User: A cysteine at the start of a Cys-Gly-Ile-Cys motif marks this site on a thioredoxin family protein from Croceimicrobium. I have the target and a 79-residue minibinder.

Target: METLEFWYFYQDDCGICHALWPKVEQLLQNKFPHIKVQRLDARQHRELAGQHRMLAVPGLLFFVEGREHFRANGLVTMSELEAKLSPAYEAYFGDLNN

Starting binder: NNLAVVEREVVDGDYLIEWELEYYEDDDLLTSGELSIYRNGDDEPVFQIFFLPGVSLDDALAEIEDTVEETLEKLRAAQ

This is the structural model for those sequences.
Amino acid sequence: METLEFWYFYQDDCGICHALWPKVEQLLQNKFPHIKVQRLDARQHRELAGQHRMLAVPGLLFFVEGREHFRANGLVTMSELEAKLSPAYEAYFGDLNN
Amino acid sequence: NNLAVVEREVVDGDYLIEWELEYYEDDDLLTSGELSIYRNGDDEPVFQIFFLPGVSLDDALAEIEDTVEETLEKLRAAQ
């Protein structure tokens, strides 16, 4: 697993999963380009979802050095995500902006 | 492998909470499930999740209770 990794669990019949994703993707691409991002179909990754106690979709997980640092459901705002991701991102990639 | 459904509709202040779980009676494992919360009068939910197949009925029911409580608290705090 990469140093910073973000997982987005979804299902094809989950409308809110599809509606929320573009906002999450845009935030990650624009402000956190060095975070490895995985968009995971929960039906095709049932063992992985179970290992992380993911019971429902959408499910958002953020890992730092392979350890879960933050999780969220569909109520998360982009401001909240940014606030949660920024400290770790700055710690690992802040020097690249020099 | 008989399918059963349990569902509930509850009004809590300005919010309508609806959920439905479909499961196999033999082992109480879900085939599908949905929790939706609507603001009064709205046709679109302000919160929604879909339960994964294979989740136990008891786990889904406990998660619904916790999720509704947390979600309503968050929605009301944002008012």

How does the binder sit?

Model: Its fourth strand pairs with the target backbone at Leu55 and Val57, beside that cysteine, Cys14, and its helix lies alongside. All structures and outcomes here are computed by a model, with nothing measured experimentally. Each step changes the incumbent, the best binder so far.

User: Binder Phe50 rests on target Cys14, and binder Val55 on target Leu55. Does p.Phe50Gln + p.Val55Ala gain or lose affinity?

Model: It loses predicted affinity, so the starting binder stays. Gln50 adds hydrogen bonds to target Gln11 and the Asp13 backbone, but Ala55 only grazes target Leu55. The new bonds may not repay the lost hydrophobic cover.

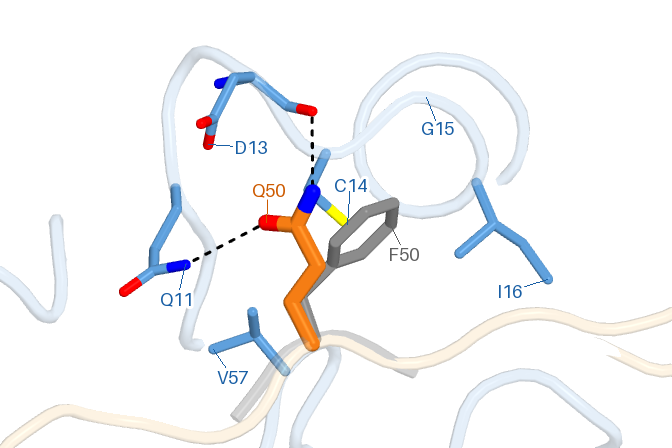
The p.Phe50Gln change near target Gln11, Asp13 and Cys14, with the old side chain gray, the new one orange and target residues blue. Here and below, any dashes link polar atoms that lie close in one sampled model; the discussion ignores those that don't recur across predictions.

User: Binder Asp27 has no steady contact, Phe47 lies against target Asn73 and Leu75, and Phe50 against Cys14. Is binding better after p.Asp27Thr + p.Phe47Asn + p.Phe50Leu?

Model: Better, the model predicts, and all three carry forward. Asn47 hydrogen-bonds to the target's Leu75 backbone, Leu50 keeps the Cys14 contact, and Thr27 makes none. The binder's helix stops packing on target Leu75. The new bond plausibly helps, though no change is isolated.

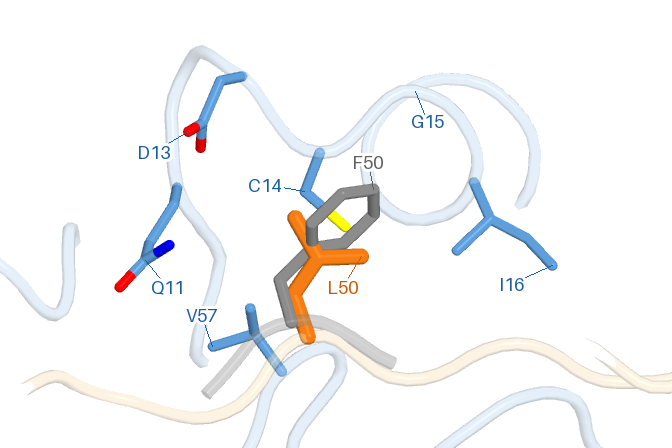
The p.Phe50Leu change beside target Cys14, Ile16 and Val57.

User: Binder Leu50 touches target Cys14, while Asp66 has no steady partner. How would you describe the impact of p.Leu50Glu + p.Asp66Arg?

Model: Negligible, by prediction, so the incumbent stands. Glu50 sits near the like charge of target Asp13 but retains the Cys14 contact and backbone bond to Val57, which may matter more. Arg66 finds no partner.

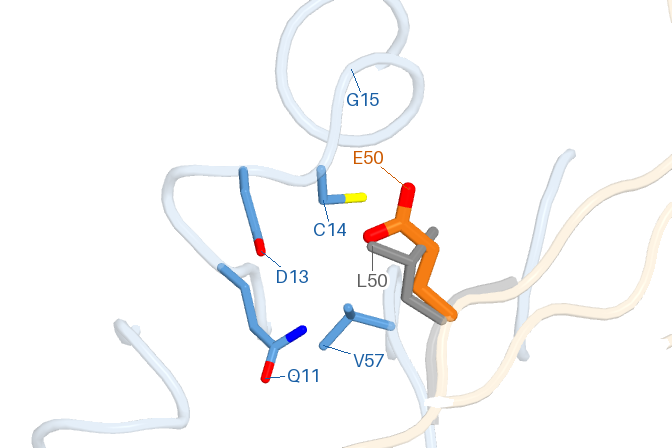
The p.Leu50Glu change near target Asp13 and Cys14.

User: Binder Leu50 meets target Cys14, Phe51 covers target Leu55 and Ala56, and Leu52 nestles among target Gln11, Ala42, Leu55 and Val57. Does p.Leu50Phe + p.Phe51His + p.Leu52Gln do anything to binding?

Model: Yes, it greatly weakens predicted binding. Phe50 still meets Cys14, but His51 hardly reaches its partners, and Gln52 hydrogen-bonds to target Gln11 while leaving Ala42 and Val57. Polar side chains probably suit this hydrophobic patch poorly.

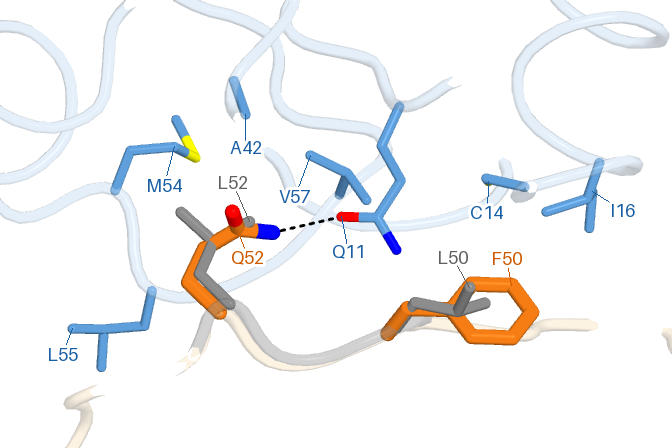
The p.Leu52Gln and p.Leu50Phe changes among target Gln11, Cys14, Ala42 and Leu55.

User: Binder Asn47 bonds to the target's Leu75 backbone, and Lys74 forms a salt bridge with target Glu80. Does p.Asn47Phe + p.Lys74Arg bring stronger binding than the incumbent's?

Model: No, modelled binding weakens. Both new side chains lean on target Leu75, and Arg74 keeps the bridge. Phenylalanine's ring cannot make asparagine's hydrogen bond, which is a likely cost.

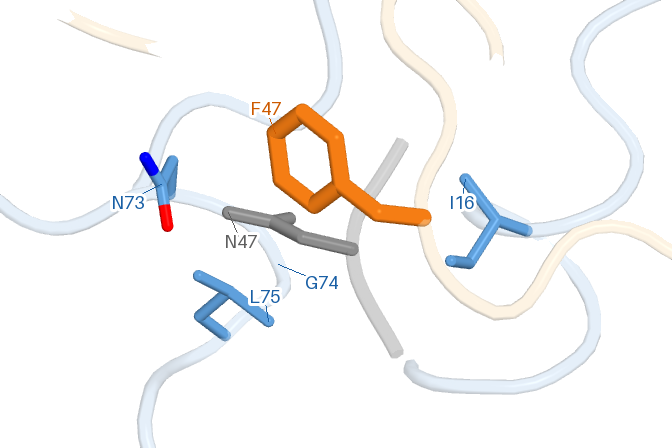
The p.Asn47Phe change beside target Asn73, Gly74 and Leu75.

User: Binder Phe51 and Val55 both touch target Leu55. Tell me whether p.Phe51Glu + p.Val55Glu gains or loses affinity.

Model: It loses heavily in the prediction, and the model cannot place the binder reliably. Burying carboxylates against a leucine would presumably cost them their water with little in return.

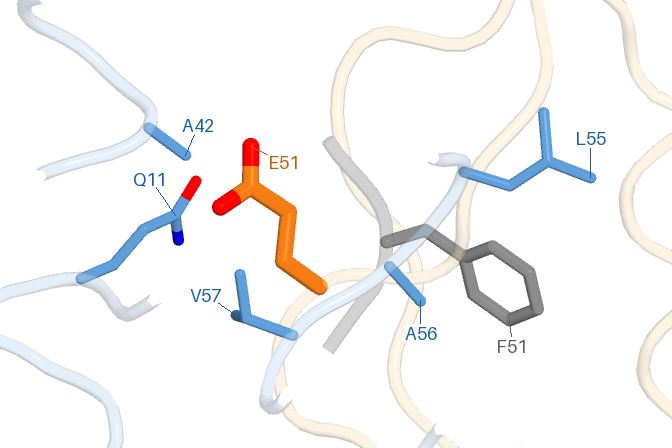
The p.Phe51Glu change, laid onto the earlier design's pose, near target Leu55 and Ala56.

User: Binder Val46 brushes target Leu75, Leu52 occupies the pocket by target Ala42, and Lys74 pairs with target Glu80. Is binding better after p.Val46Phe + p.Leu52Phe + p.Lys74Asn, or not?

Model: It is predicted to be far worse. Phe46 settles on target Leu75, and Phe52 reaches further, to target Arg46, Ala49 and Met54, but Asn74 loses the bridge. That loss or crowding in the pocket could outweigh the extra contact.

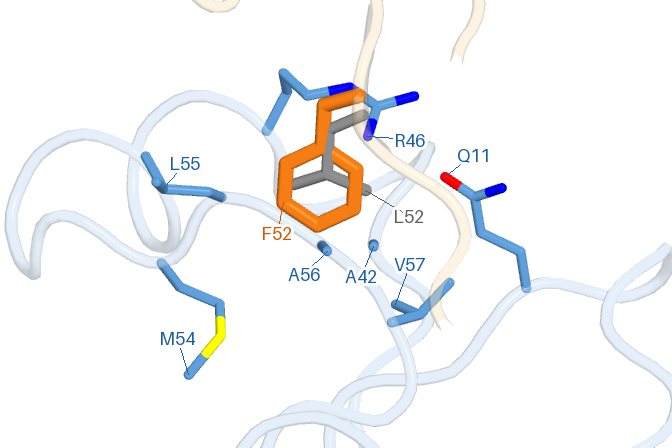
The p.Leu52Phe change among target Ala42, Arg46, Met54 and Leu55.

User: Binder Ile49 touches target Ala56 and Asn73, Leu52 sits in its pocket, and Glu63 lies against target Leu55. What is the impact of p.Ile49Val + p.Leu52Met + p.Glu63Tyr?

Model: Negative, most likely. Val49 keeps both partners and Tyr63 hydrogen-bonds to target Asn73, but Met52 trades target Gln11 and Val57 for Ala49 and Met54. Branched leucine may fit better than flexible methionine.

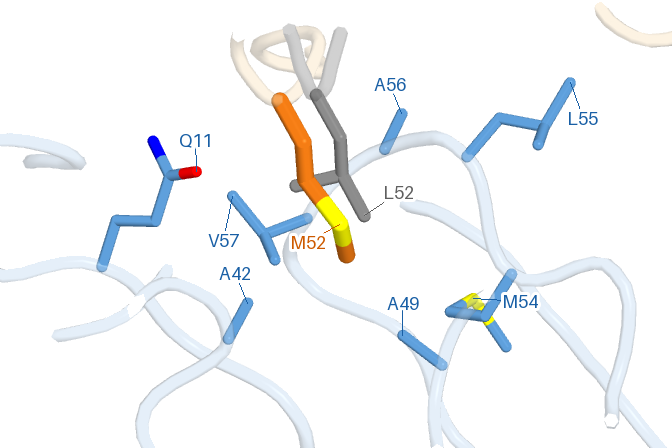
The p.Leu52Met change among target Ala42, Ala49, Met54 and Leu55.

User: Binder Gln48 touches target Ile16, while Phe51 and Glu63 meet target Leu55. Does p.Gln48Met + p.Phe51Trp + p.Glu63His affect binding at all?

Model: Yes, the model expects it to weaken. The old contacts persist, and His63 adds a hydrogen bond to target Asn73, so the contacts do not explain the drop.

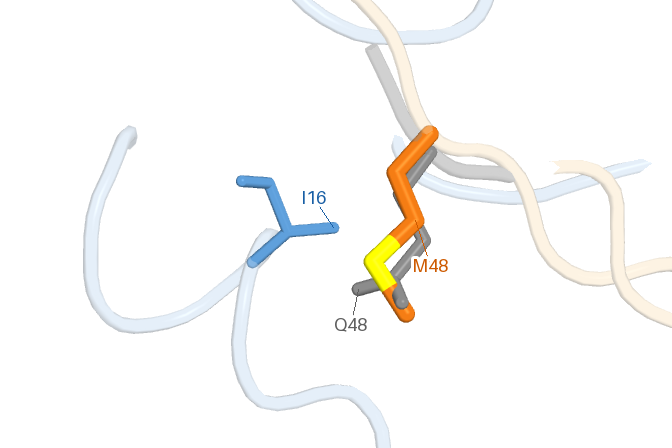
The p.Gln48Met change beside target Ile16.

User: Binder Ser32 has no steady contact, and the backbone of Pro53 bonds to target Arg46. Does p.Ser32Arg + p.Pro53Glu strengthen binding?

Model: Yes, stronger binding is predicted, and this becomes the incumbent. Glu53 forms a salt bridge with target Arg46, while Arg32 has no steady partner. The charge pairing is the likelier cause, though an indirect effect of Arg32 remains possible.

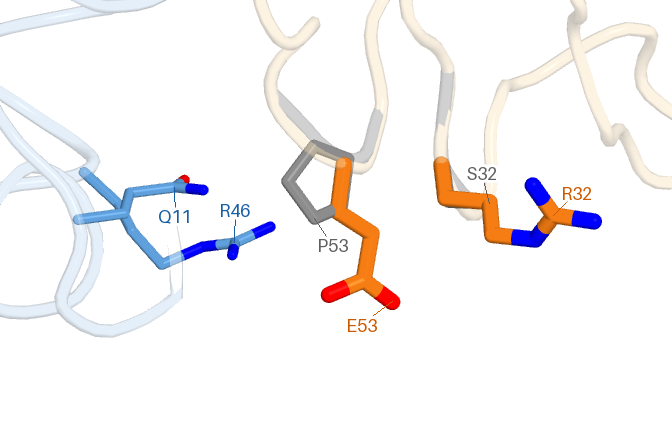
The p.Pro53Glu and p.Ser32Arg changes, with target Gln11 and Arg46.

User: Binder Ile49 meets target Ala56 and Asn73, and Glu53 pairs with target Arg46. Does p.Ile49Val + p.Glu53Ser gain or lose affinity?

Model: Neither; computed affinity is about the same, and the incumbent stays. Val49 keeps its partners, and Ser53 holds target Arg46 through side-chain and backbone hydrogen bonds. These apparently can replace the charge.

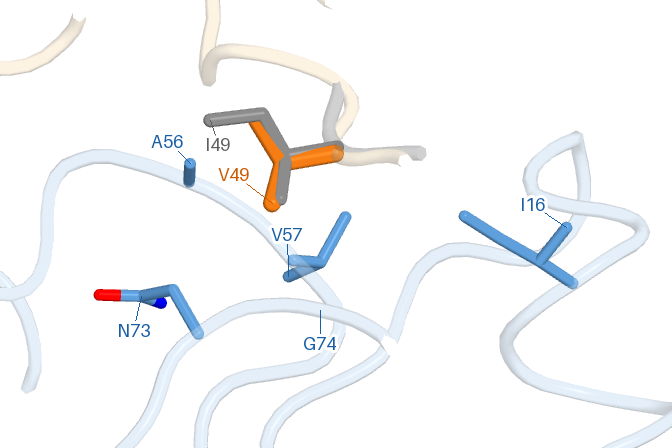
The p.Ile49Val change near target Ala56 and Asn73.

User: Binder Gln48 touches target Ile16, and Ile49 and Phe51 share target Ala56. Is binding better after p.Gln48Gly + p.Ile49Met + p.Phe51Ile?

Model: Not better; it is predicted to be roughly unchanged, so nothing carries forward. Gly48 and Ile51 only skim the target, while Met49 keeps target Ala56 and binder Leu50 picks up Asp13. Perhaps the backbone pairing compensates for the lighter packing.

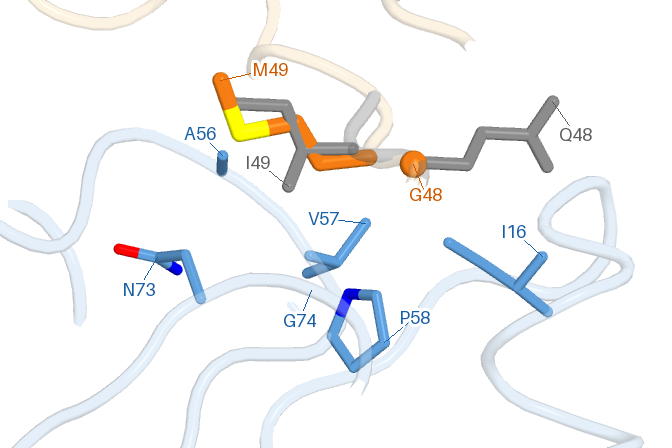
The p.Ile49Met and p.Gln48Gly changes near target Ile16, Ala56 and Asn73.

User: Binder Phe51 covers target Leu55 and Ala56, and Lys74 pairs with target Glu80. How would you describe the impact of p.Phe51Tyr + p.Lys74Ala?

Model: Negative, according to the model. Tyr51 keeps only Ala56, and Ala74 cannot form the salt bridge. Either loss could be responsible.

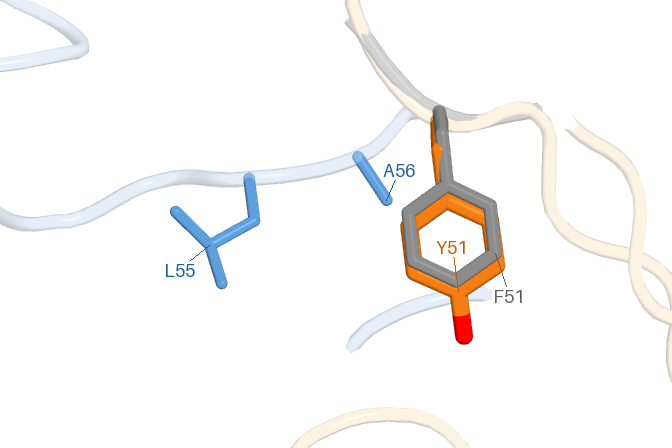
The p.Phe51Tyr change beside target Leu55 and Ala56.

User: Binder Val46 grazes target Leu75, Asn47 bonds to that residue's backbone, and Leu50 touches target Cys14. Does p.Val46Ile + p.Asn47Val + p.Leu50Val do anything?

Model: Yes, predicted binding falls sharply. Ile46 brushes target Ile16 and Val50 keeps Cys14, while Val47 packs against target Leu75 without the hydrogen bond. That missing bond is again a suspect.

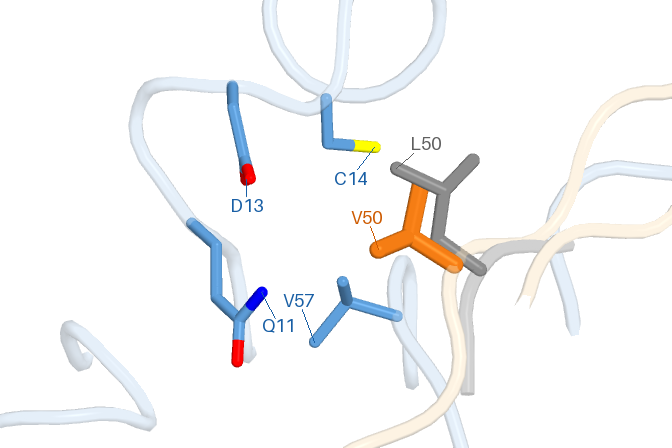
The p.Leu50Val change near target Cys14 and Val57.

User: Binder Val46 is at the fringe of target Leu75, and Glu53 pairs with target Arg46. Does p.Val46Pro + p.Glu53Trp bind more strongly than the incumbent?

Model: No, far more weakly in the model. Pro46 has no steady contact, Trp53 scarcely meets target Arg46, and binder Asn47 loses its bond to Leu75. Proline, lacking a backbone NH, may distort the strand.

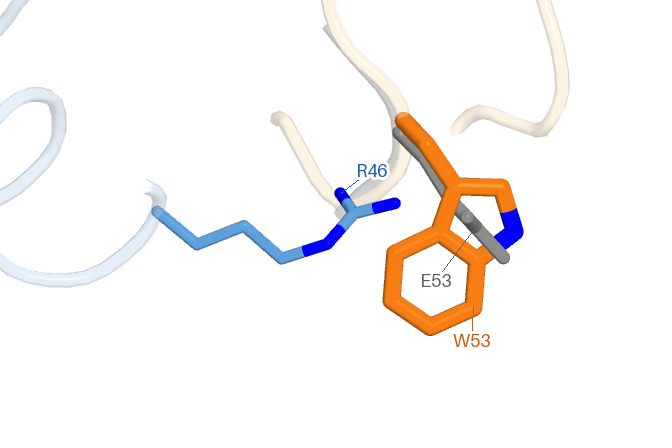
The p.Glu53Trp change beside target Arg46.

User: From those same contacts, does p.Val46Pro + p.Glu53Ala gain or lose affinity?

Model: It loses a great deal of predicted affinity. Ala53 only brushes target Arg46, and Asn47 again loses its bond. Tryptophan's bulk therefore seems unnecessary for the drop, leaving the proline, the lost bridge or both.

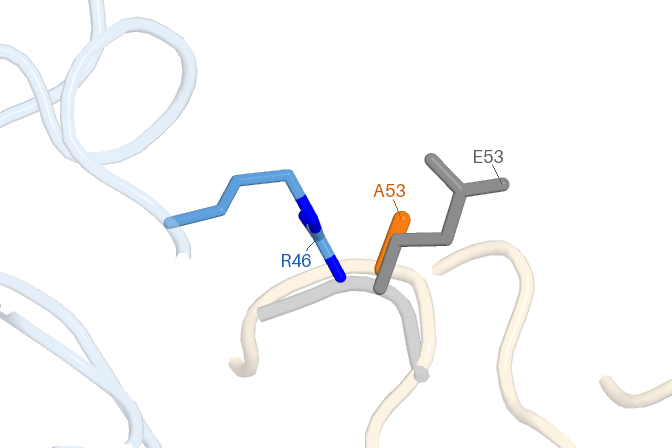
The p.Glu53Ala change beside target Arg46.

User: Binder Gln48 touches target Ile16, Phe51 covers target Leu55 and Ala56, and Leu52 fills its pocket. Is binding better after p.Gln48Tyr + p.Phe51Tyr + p.Leu52Met?

Model: It is worse, by prediction. Tyr48 keeps Ile16, but Tyr51 leaves target Leu55, and Met52 leaves target Gln11 and Val57. Both shifts echo earlier steps and suggest a poorer fit.

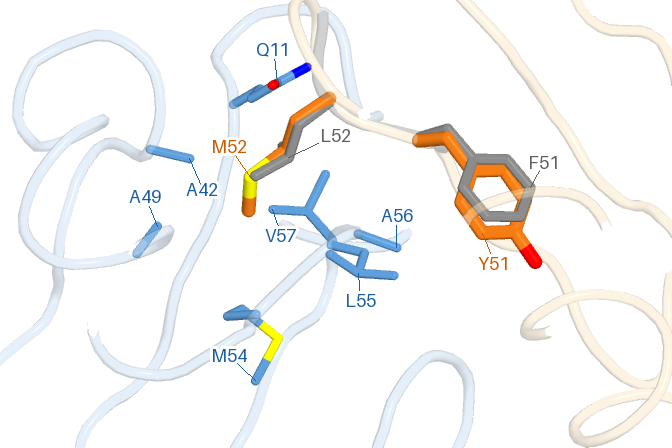
The p.Leu52Met and p.Phe51Tyr changes around target Ala42, Leu55, Ala56 and Val57.

User: Which design is best overall?

Model: The one carrying p.Asp27Thr + p.Ser32Arg + p.Phe47Asn + p.Phe50Leu + p.Pro53Glu. It is predicted to bind far better than the start, with a confidently modelled interface.

Final binder: NNLAVVEREVVDGDYLIEWELEYYEDTDLLTRGELSIYRNGDDEPVNQILFLEGVSLDDALAEIEDTVEETLEKLRAAQ

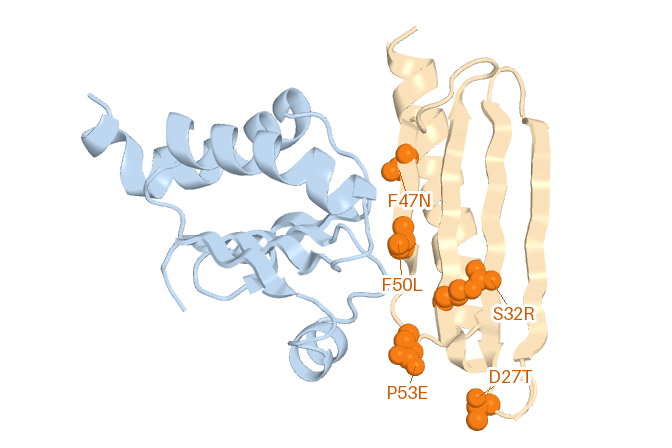
The whole final complex, target pale blue and binder pale orange, with side chains that differ from the start as orange spheres.

User: What does this target want from a binder?

Model: Since every step combines changes, individual preferences are inferences. The predictions favor a strand whose positions 50 and 52 pair with the target backbone at Val57 and Leu55. Binder position 52 does best as leucine, and 51 as phenylalanine or isoleucine, with Val55 helping to cover target Leu55. Positions 48 to 50 allow more variety.

Around that core, they favor polar anchors: binder Asn47 for the target's Leu75 backbone, glutamate or serine at 53 for target Arg46, and Lys74 for target Glu80. They argue against polar or charged side chains over target Leu55, larger rings at binder 51 and 52, proline at binder 46, and trading an anchor for extra packing.